The target is a predicted acetyltransferase from Bacillota, possibly one domain of a larger protein. The site is a patch of helices and adjoining loops, and the binder is a 118-residue nanobody. All structures and binding effects here are computed, not measured.

Target sequence: MDIRFATMNDIDAVTELERRCFPPEEAAEKDSFEKRLTVFPNHFWLLEDSGKLASMINGMTTDIPILRDEMFEDATMHREEGQWQMIFGVATLPEYQKMGCASKLMERVIADVKEQERKGIVLTCKESLIPFYERFGFVNEGKSMSKHGGAVWYDMRLVFEEL

Starting nanobody, numbered sequentially rather than by an antibody scheme: QVQLQESGGGLVQPGGSLRLSCAASGSISSILAMGWYRQVPGKERELVATINRDGIEQFADSARGRFTISRGNAKNTVYLQMNNLKPEDTAVYYCWSLNAGGRSGDTWGQGTQVTVSS

The predicted pose of the binder on its target:
């Protein structure tokens, strides 16, 4: 399995993976991915198995310290110099679930964000996924103000140690 | 606001080359990406090539290997070098920018016609 950044050639594959992994009210559309791939492709991680897209993680960087709902739809909020890596989603194809794909990809994201010398990573997740993110050192900060997709979300934060 | 001014379109024979230019003015510090879309009448505009503030380039499959995108020294001008042009490249080419703080985020030039015909 190989990890790489996305390019515009991946637009159809990432759109389909998103559609398969999230309910329609939460899933980003092709037009949104086009903007993301234009603005921050270097924050769009893909895991492939023999050329097949198995898992993806993407998000913008910003100095805003909390994931806001408009960030999902507005790539122009991206600031490359931002101290926080936001994560918009962790998507893994159903046939690859429970094979450690999301964990392997998250470990690579954490390593890359550390190398970029950012303060940390911020995401929202559903209650059932809190233990999953806690294994990476994310701290549950409680119910989010987010109403993305009409769901209940929890704010999770991973802060790296200062040197 | 950002304003975009295009130039460089025209009529060219198959296999020929054209260079499109786009100069941005106004609130240029808000620009996150610039590039080119094209539109054949009756079809949706489609991405041709973009370059973002970090210098990362994206290309449509139809443009890859034949087109290059670059920025001028001041980073408010982008160029599309189109080589080995084919009749299917005939379209109106629009300069495009993605800007922070705009309502839609997108700014469009007025378009320049590229016609590839013998």
């Amino acid at each position: 399995m190989d990890i790489r950044f996305a390019t515009m050639n991946d637009i159809d594959a990432v759109t389909e993976l998103e559609r398969r992994c999230f309910p329609p009210e939460e899933a980003a559309e092709k037009d949104s991915f086009e903007k993301r791939l234009t603005v921050f492709p270097n924050h769009f991680w893909l895991l492939e198995d023999s050329g097949k897209l198995a898992s993806m993680i993407n998000g913008m960087t910003t100095d805003i310290p909390i994931l806001r709902d408009e960030m999902f739809e507005d790539a122009t909020m991206h600031r490359e110099e931002g101290q926080w890596q936001m994560i918009f989603g962790v998507a893994t194809l159903p046939e690859y679930q429970k094979m450690g794909c999301a964990s392997k990809l998250m470990e690579r994201v954490i390593a890359d964000v550390k190398e970029q010398e950012r303060k940390g990573i911020v995401l929202t997740c559903k209650e059932s996924l809190i233990p999953f993110y806690e294994r990476f050192g994310f701290v549950n900060e409680g119910k989010s103000m987010s109403k993305h997709g009409g769901a209940v979300w929890y704010d999770m934060r991973l802060v790296f140690e200062e040197l | 606001q950002v304003q975009l001014q295009e130039s460089g379109g025209g009529l060219v024979q198959p296999g020929g080359s054209l260079r499109l230019s786009c100069a941005a003015s106004g609130s240029i510090s808000s620009i996150l990406a610039m590039g080119w879309y094209r539109q054949v009448p009756g079809k949706e505009r489609e991405l041709v090539a973009t370059i973002n503030r970090d210098g990362i380039e994206q290309f449509a499959d139809s443009a890859r290997g034949r087109f290059t995108i670059s920025r001028g020294n001041a980073k408010n001008t982008v160029y599309l070098q189109m080589n080995n042009l084919k009749p299917e490249d005939t379209a109106v080419y629009y300069c495009w920018s993605l800007n922070a703080g705009g309502r839609s985020g997108d700014t469009w030039g007025q378009g320049t016609q590229v016609t590839v015909s013998s």

One target helix presents E34 to the binder's framework residues Y37 and L47, K35 to L98 and D106, and T38 to T50 and W96. The binder's CDR2 runs past target M8, P41, N42 and E80, while CDR1 and CDR3 meet at target T76.

Round 1 makes I28T in CDR1, D54R in CDR2, and L98Y and N99D in CDR3. D54 lies against target E80, L98 against K35 and T76, and N99 grazes T76, while I28 has no steady partner. The predicted outcome for engagement of the target is a loss. The nanobody relocates, with R54 forming a salt bridge to target E141 and Y98 resting on I66, R68 and M145. No single mutation can be blamed, and none is kept.

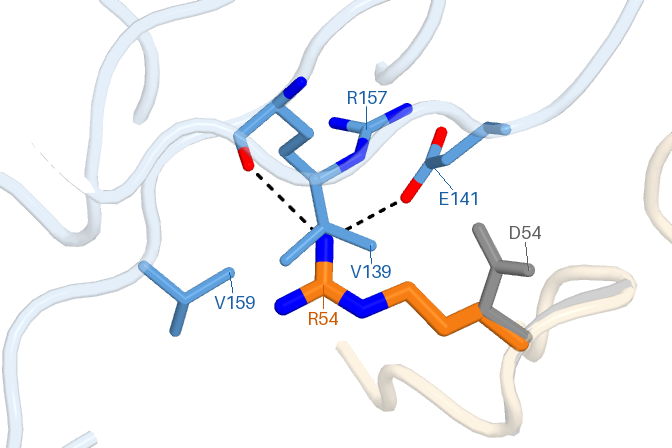
D54R near target E141 and R157, with the old binder laid onto the new pose, the old side chain gray, the new one orange and target residues blue. Each close-up shows one of several predicted models, with close polar atoms joined by dashes; only those that persist from model to model count as bonds in the text.

Round 2 pairs D54Q with R103S in CDR3. D54 sits beside target E80, and R103 makes no lasting contact. In this variant, the modelled interaction is strengthened. Q54 hydrogen-bonds to E80, and S103 brushes target D74 and T76. Replacing an acid with a neutral amide plausibly relieves repulsion from E80, though R103S may contribute. This becomes the running best.

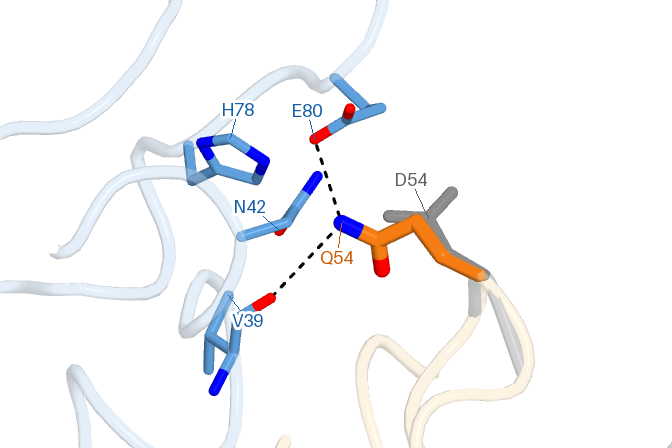
D54Q with target V39, N42, H78 and E80.

Round 3 tries Q54D, G102S, S103K and D106S. Q54 bonds to target E80, G102 and S103 skim D74, and D106 forms a salt bridge with K35. Predicted affinity is greatly diminished versus the running best. No reliable placement emerges, so there are no new contacts to read. Restoring the acid beside E80 while removing a charge pair may be too costly.

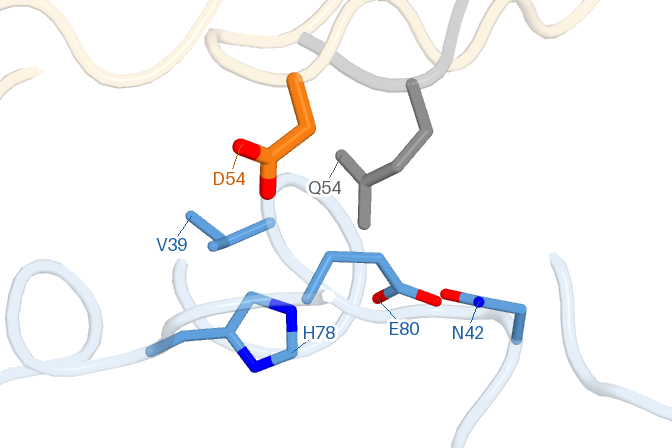
Q54D with target V39, N42, H78 and E80.

Round 4 combines A33K in CDR1 with Q58V in CDR2. A33 just reaches target T38, and Q58 hydrogen-bonds to the backbone of target M8 and L37. The variant's computed affinity decreases sharply. The binder shifts to another pose, with K33 bonding to the backbone of target E141 and V58 grazing I66 and R157. Valine cannot make glutamine's side-chain hydrogen bonds, and lysine may not fit beside T38; either could unseat the binder.

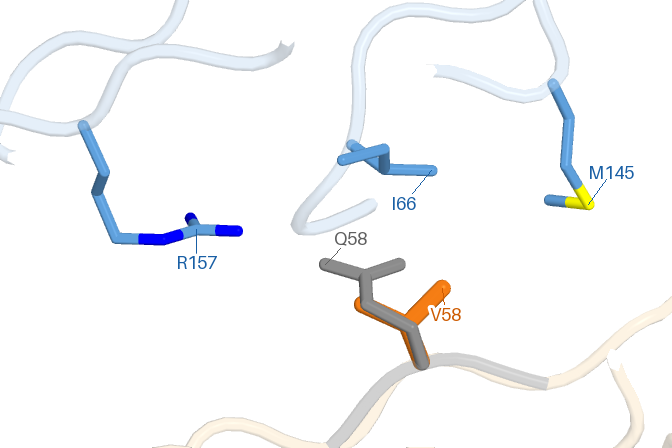
Q58V near target I66, M145 and R157, with the old binder laid onto the new pose.

Round 5 makes I56L and D106E. In CDR2, I56 rests on target P41 and N42, while D106 pairs with K35. The modelled complex suggests that these mutations loosen binding considerably. Yet L56 and E106 keep the same partners, and the one contact lost is the bond from binder Q58 to the target L37 backbone. The contacts do not explain so large a drop.

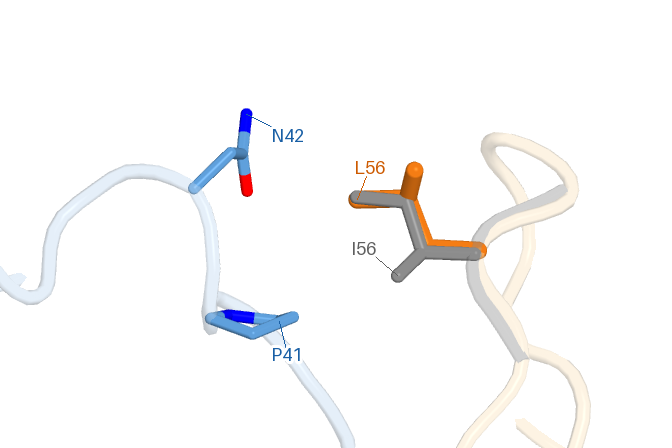
I56L with target P41 and N42.

Round 6 brings N99L and D106S to CDR3, where N99 grazes target T76 and D106 pairs with K35. The expected outcome for engagement is a large loss. The binder finds no dependable pose. Serine cannot offset the lysine's charge, and leucine may offer nothing in return, but their effects cannot be separated.

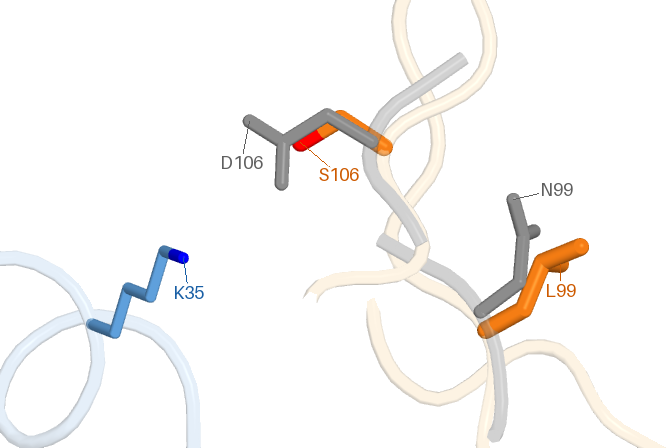
D106S and N99L with target K35.

Round 7 tests Q58Y and L98I. Q58 bonds to the target backbone at M8 and L37, and L98 lies on K35 and T76. In this variant, the predicted interaction is much weakened. Y58 still touches M8 but bonds to target N9 instead, and binder I98 and L32 both reach V39. Meanwhile, binder L47 and T50 come off E34 and T38, suggesting a poorer seat on that helix.

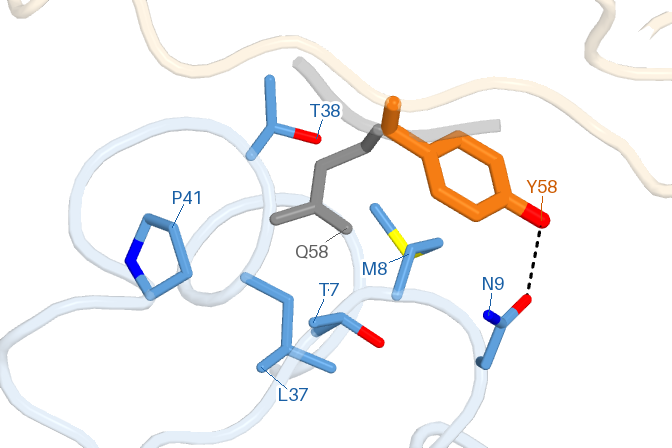
Q58Y with target M8, N9, L37 and T38.

Round 8 makes L98M and S104T in CDR3. L98 contacts target K35 and T76, and S104 skims D74. Predicted affinity is diminished versus the running best. M98 adds target V39, T104 grazes K35, and binder Q54 gains a hydrogen bond to N42, but the salt bridge from D106 to K35 disappears. Leaving that aspartate unpaired may outweigh the gains.

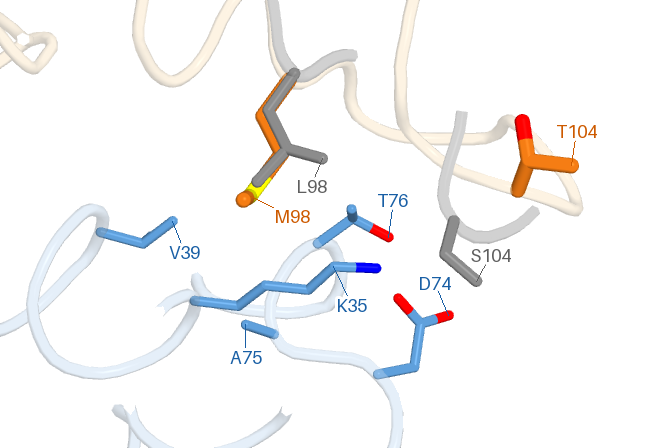
L98M and S104T with target K35, V39, D74 and T76.

Round 9 tries S103A and S104N. Both serines lightly touch target D74, and S103 also brushes T76. The variant's computed affinity is roughly maintained. A103 still skims D74, and N104 just reaches K35. Such glancing contacts probably contribute little, and the running best stays as it is.

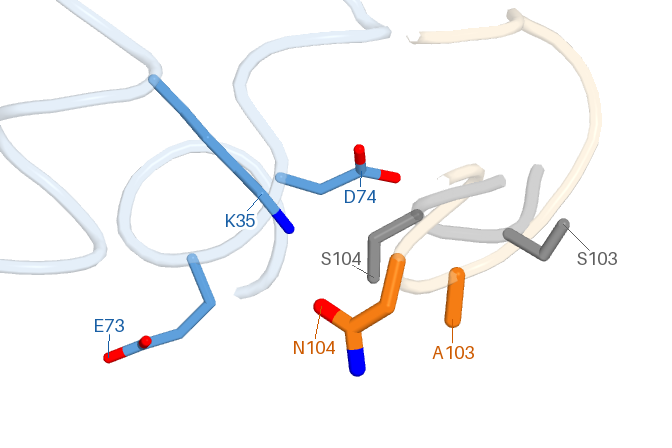
S104N and S103A with target K35, E73 and D74.

Round 10 combines T50W with S103H. T50, in CDR2, sits against target T38, while S103 grazes D74 and T76. The modelling suggests that the pair greatly loosens binding, and it yields no trustworthy pose. The likelier culprit is tryptophan, a large ring replacing a small side chain already against the helix, though histidine cannot be excluded.

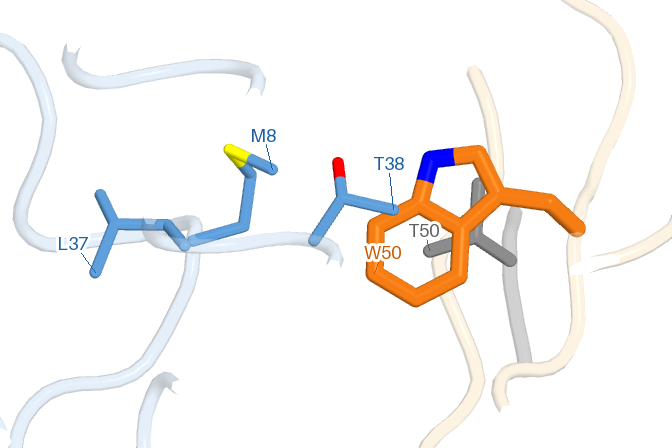
T50W with target M8, L37 and T38.

Round 11 makes I56Y, E57T, N99H and D106S. I56 covers target P41 and N42, E57 has no steady partner, N99 brushes T76, and D106 pairs with K35. The predicted outcome for engagement is a heavy loss. The binder cannot be placed with confidence, so added bulk at position 56 combined with the missing salt bridge is only a possible cause.

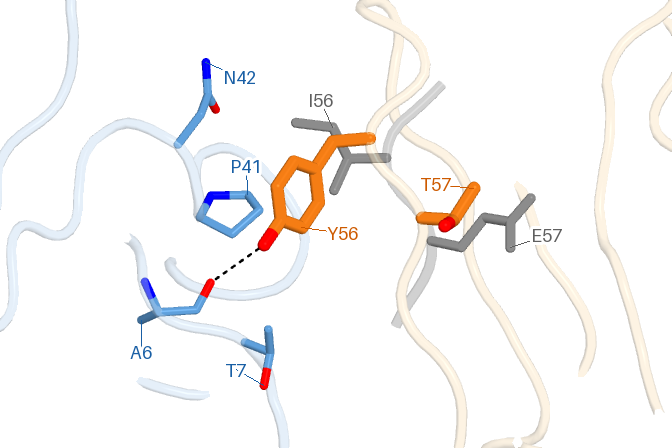
I56Y and E57T with target A6, T7, P41 and N42.

Round 12 changes CDR3 with L98M, N99S, G102D and D106S. L98 rests on target K35 and T76, N99 and G102 graze T76 and D74 respectively, and D106 bridges to K35. In this variant, the modelled interaction is essentially preserved. M98 spreads over target K35, V39, A75 and T76, and binder G101 makes a backbone-to-backbone hydrogen bond with T76. Binder L32 also reaches V39, and Q54 bonds to N42. These additions may compensate for the salt bridge, which appears dispensable in this setting. The mutations are not carried forward.

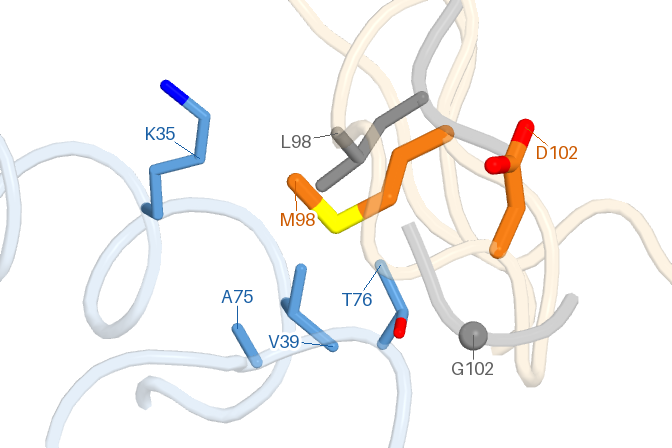
L98M and G102D with target K35, V39, A75 and T76.

Round 13 tests Q54D, I56T, Q58Y and G102H. Q54 bonds to target E80, I56 lies on P41 and N42, Q58 holds the M8 and L37 backbone, and G102 skims D74. Predicted affinity falls far below that of the running best. No credible pose remains, perhaps because three CDR2 contacts are altered together, including a return to acid facing acid.

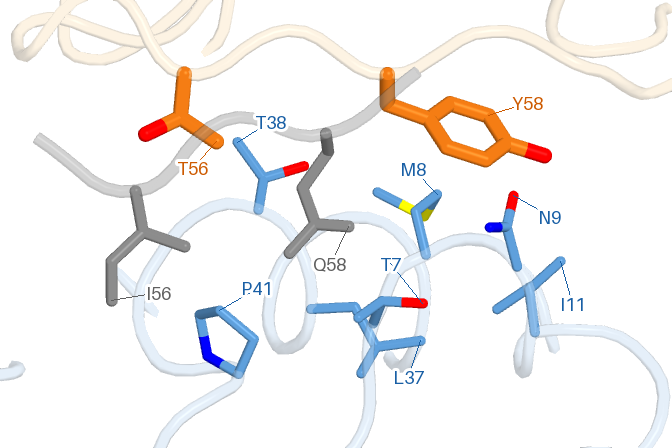
Q58Y and I56T with target M8, N9, L37 and P41.

Round 14 makes S30G in CDR1 and E57P in CDR2. Neither old residue has a steady target contact. The variant's computed affinity increases. The new residues have no steady contact either; framework R64 now lies against target N9, and Q58 loses its bond to L37. The contacts do not account for the gain, though a change in loop shape or stiffness might. Both mutations join the running best.

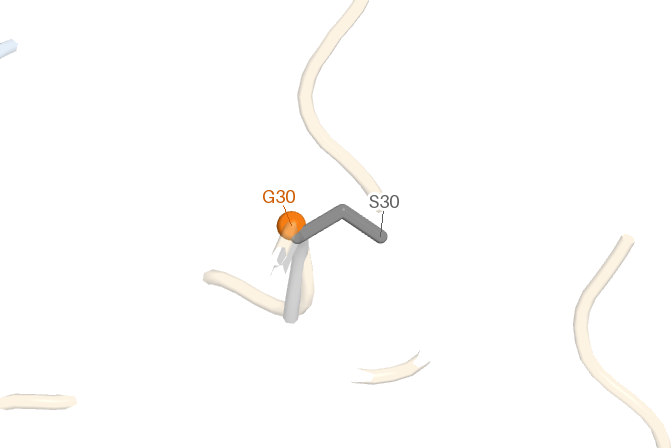
S30G, with no target residue close enough to be drawn.

Round 15 tries I28T, R53S, N99S and A100P. I28 and R53 lack steady partners, N99 grazes target T76, and A100 brushes T76 and R79. The modelled complex suggests that this set tightens binding versus the running best. P100 settles against T76 and binder L32 gains target H78, while T28, S53 and S99 add no contacts. Proline may both supply a nonpolar surface and steady CDR3, but it is not tested alone. All four are kept.

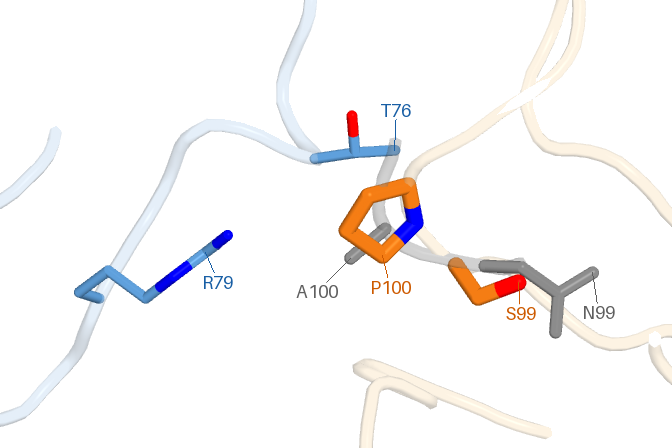
A100P and N99S with target T76 and R79.

Round 16 makes I56Y, L98Y, P100A and G102S. I56 rests on target P41 and N42, L98 on K35 and T76, and P100 on T76, while G102 now has no steady contact. The predicted outcome for engagement is a loss. Both tyrosines keep the old partners, and Y98 adds V39 and A75, but A100 only grazes T76 and R79, and binder L32 leaves H78. Binder Q58 regains target L37 and loses T7. Poorer packing around T76 and H78 may be responsible, as may the larger rings.

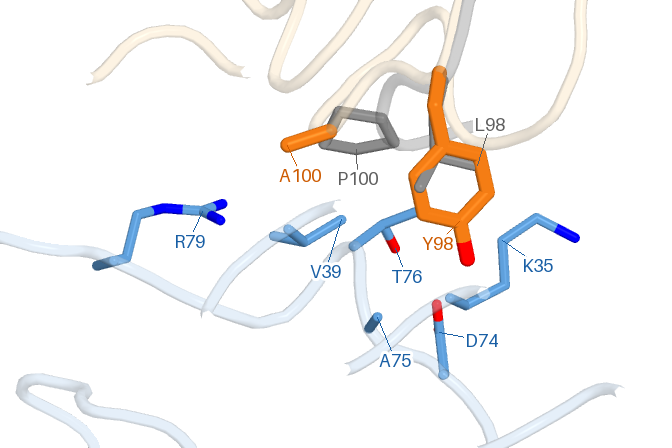
L98Y and P100A with target K35, V39, A75, T76 and R79.

The overall best design comes from round 15 and carries I28T, S30G, R53S, D54Q, E57P, N99S, A100P and R103S. It is predicted to bind far better than the starting nanobody, with a confidently modelled interface.

Final sequence: QVQLQESGGGLVQPGGSLRLSCAASGSTSGILAMGWYRQVPGKERELVATINSQGIPQFADSARGRFTISRGNAKNTVYLQMNNLKPEDTAVYYCWSLSPGGSSGDTWGQGTQVTVSS

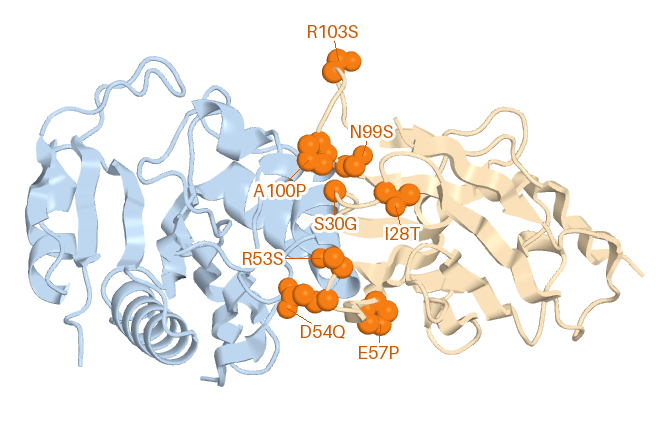
The whole final complex, with the target pale blue, the binder pale orange and side chains that differ from the start as orange spheres.

The predictions favor a binder seated closely on the target helix bearing E34, K35 and T38. Binder Y37 and L47 meet E34, a small T50 and an aromatic W96 meet T38, and L98 spans K35 and T76. Aspartate at binder position 106 is the safest partner for K35, although one remodelled CDR3 does about as well without it.

In CDR2, they favor a neutral amide at 54 beside target E80 and N42, isoleucine at 56 against P41, and the amides of N52 and Q58 bonded to the backbone of target V39 and M8. Framework R64 bonds to target N9, and nonpolar L32 and P100 cover target T76. Glycine at 30 and proline at 57 are favored as a pair, despite making no steady contact.

The changes to avoid, though each is seen only alongside other mutations, are an acid at binder position 54, bulk at 33 or 50, replacement of I56 or Q58, and removal of D106 without compensating contacts. Extra contacts from position 98 never come with better predicted binding, so touching more of this target is not enough.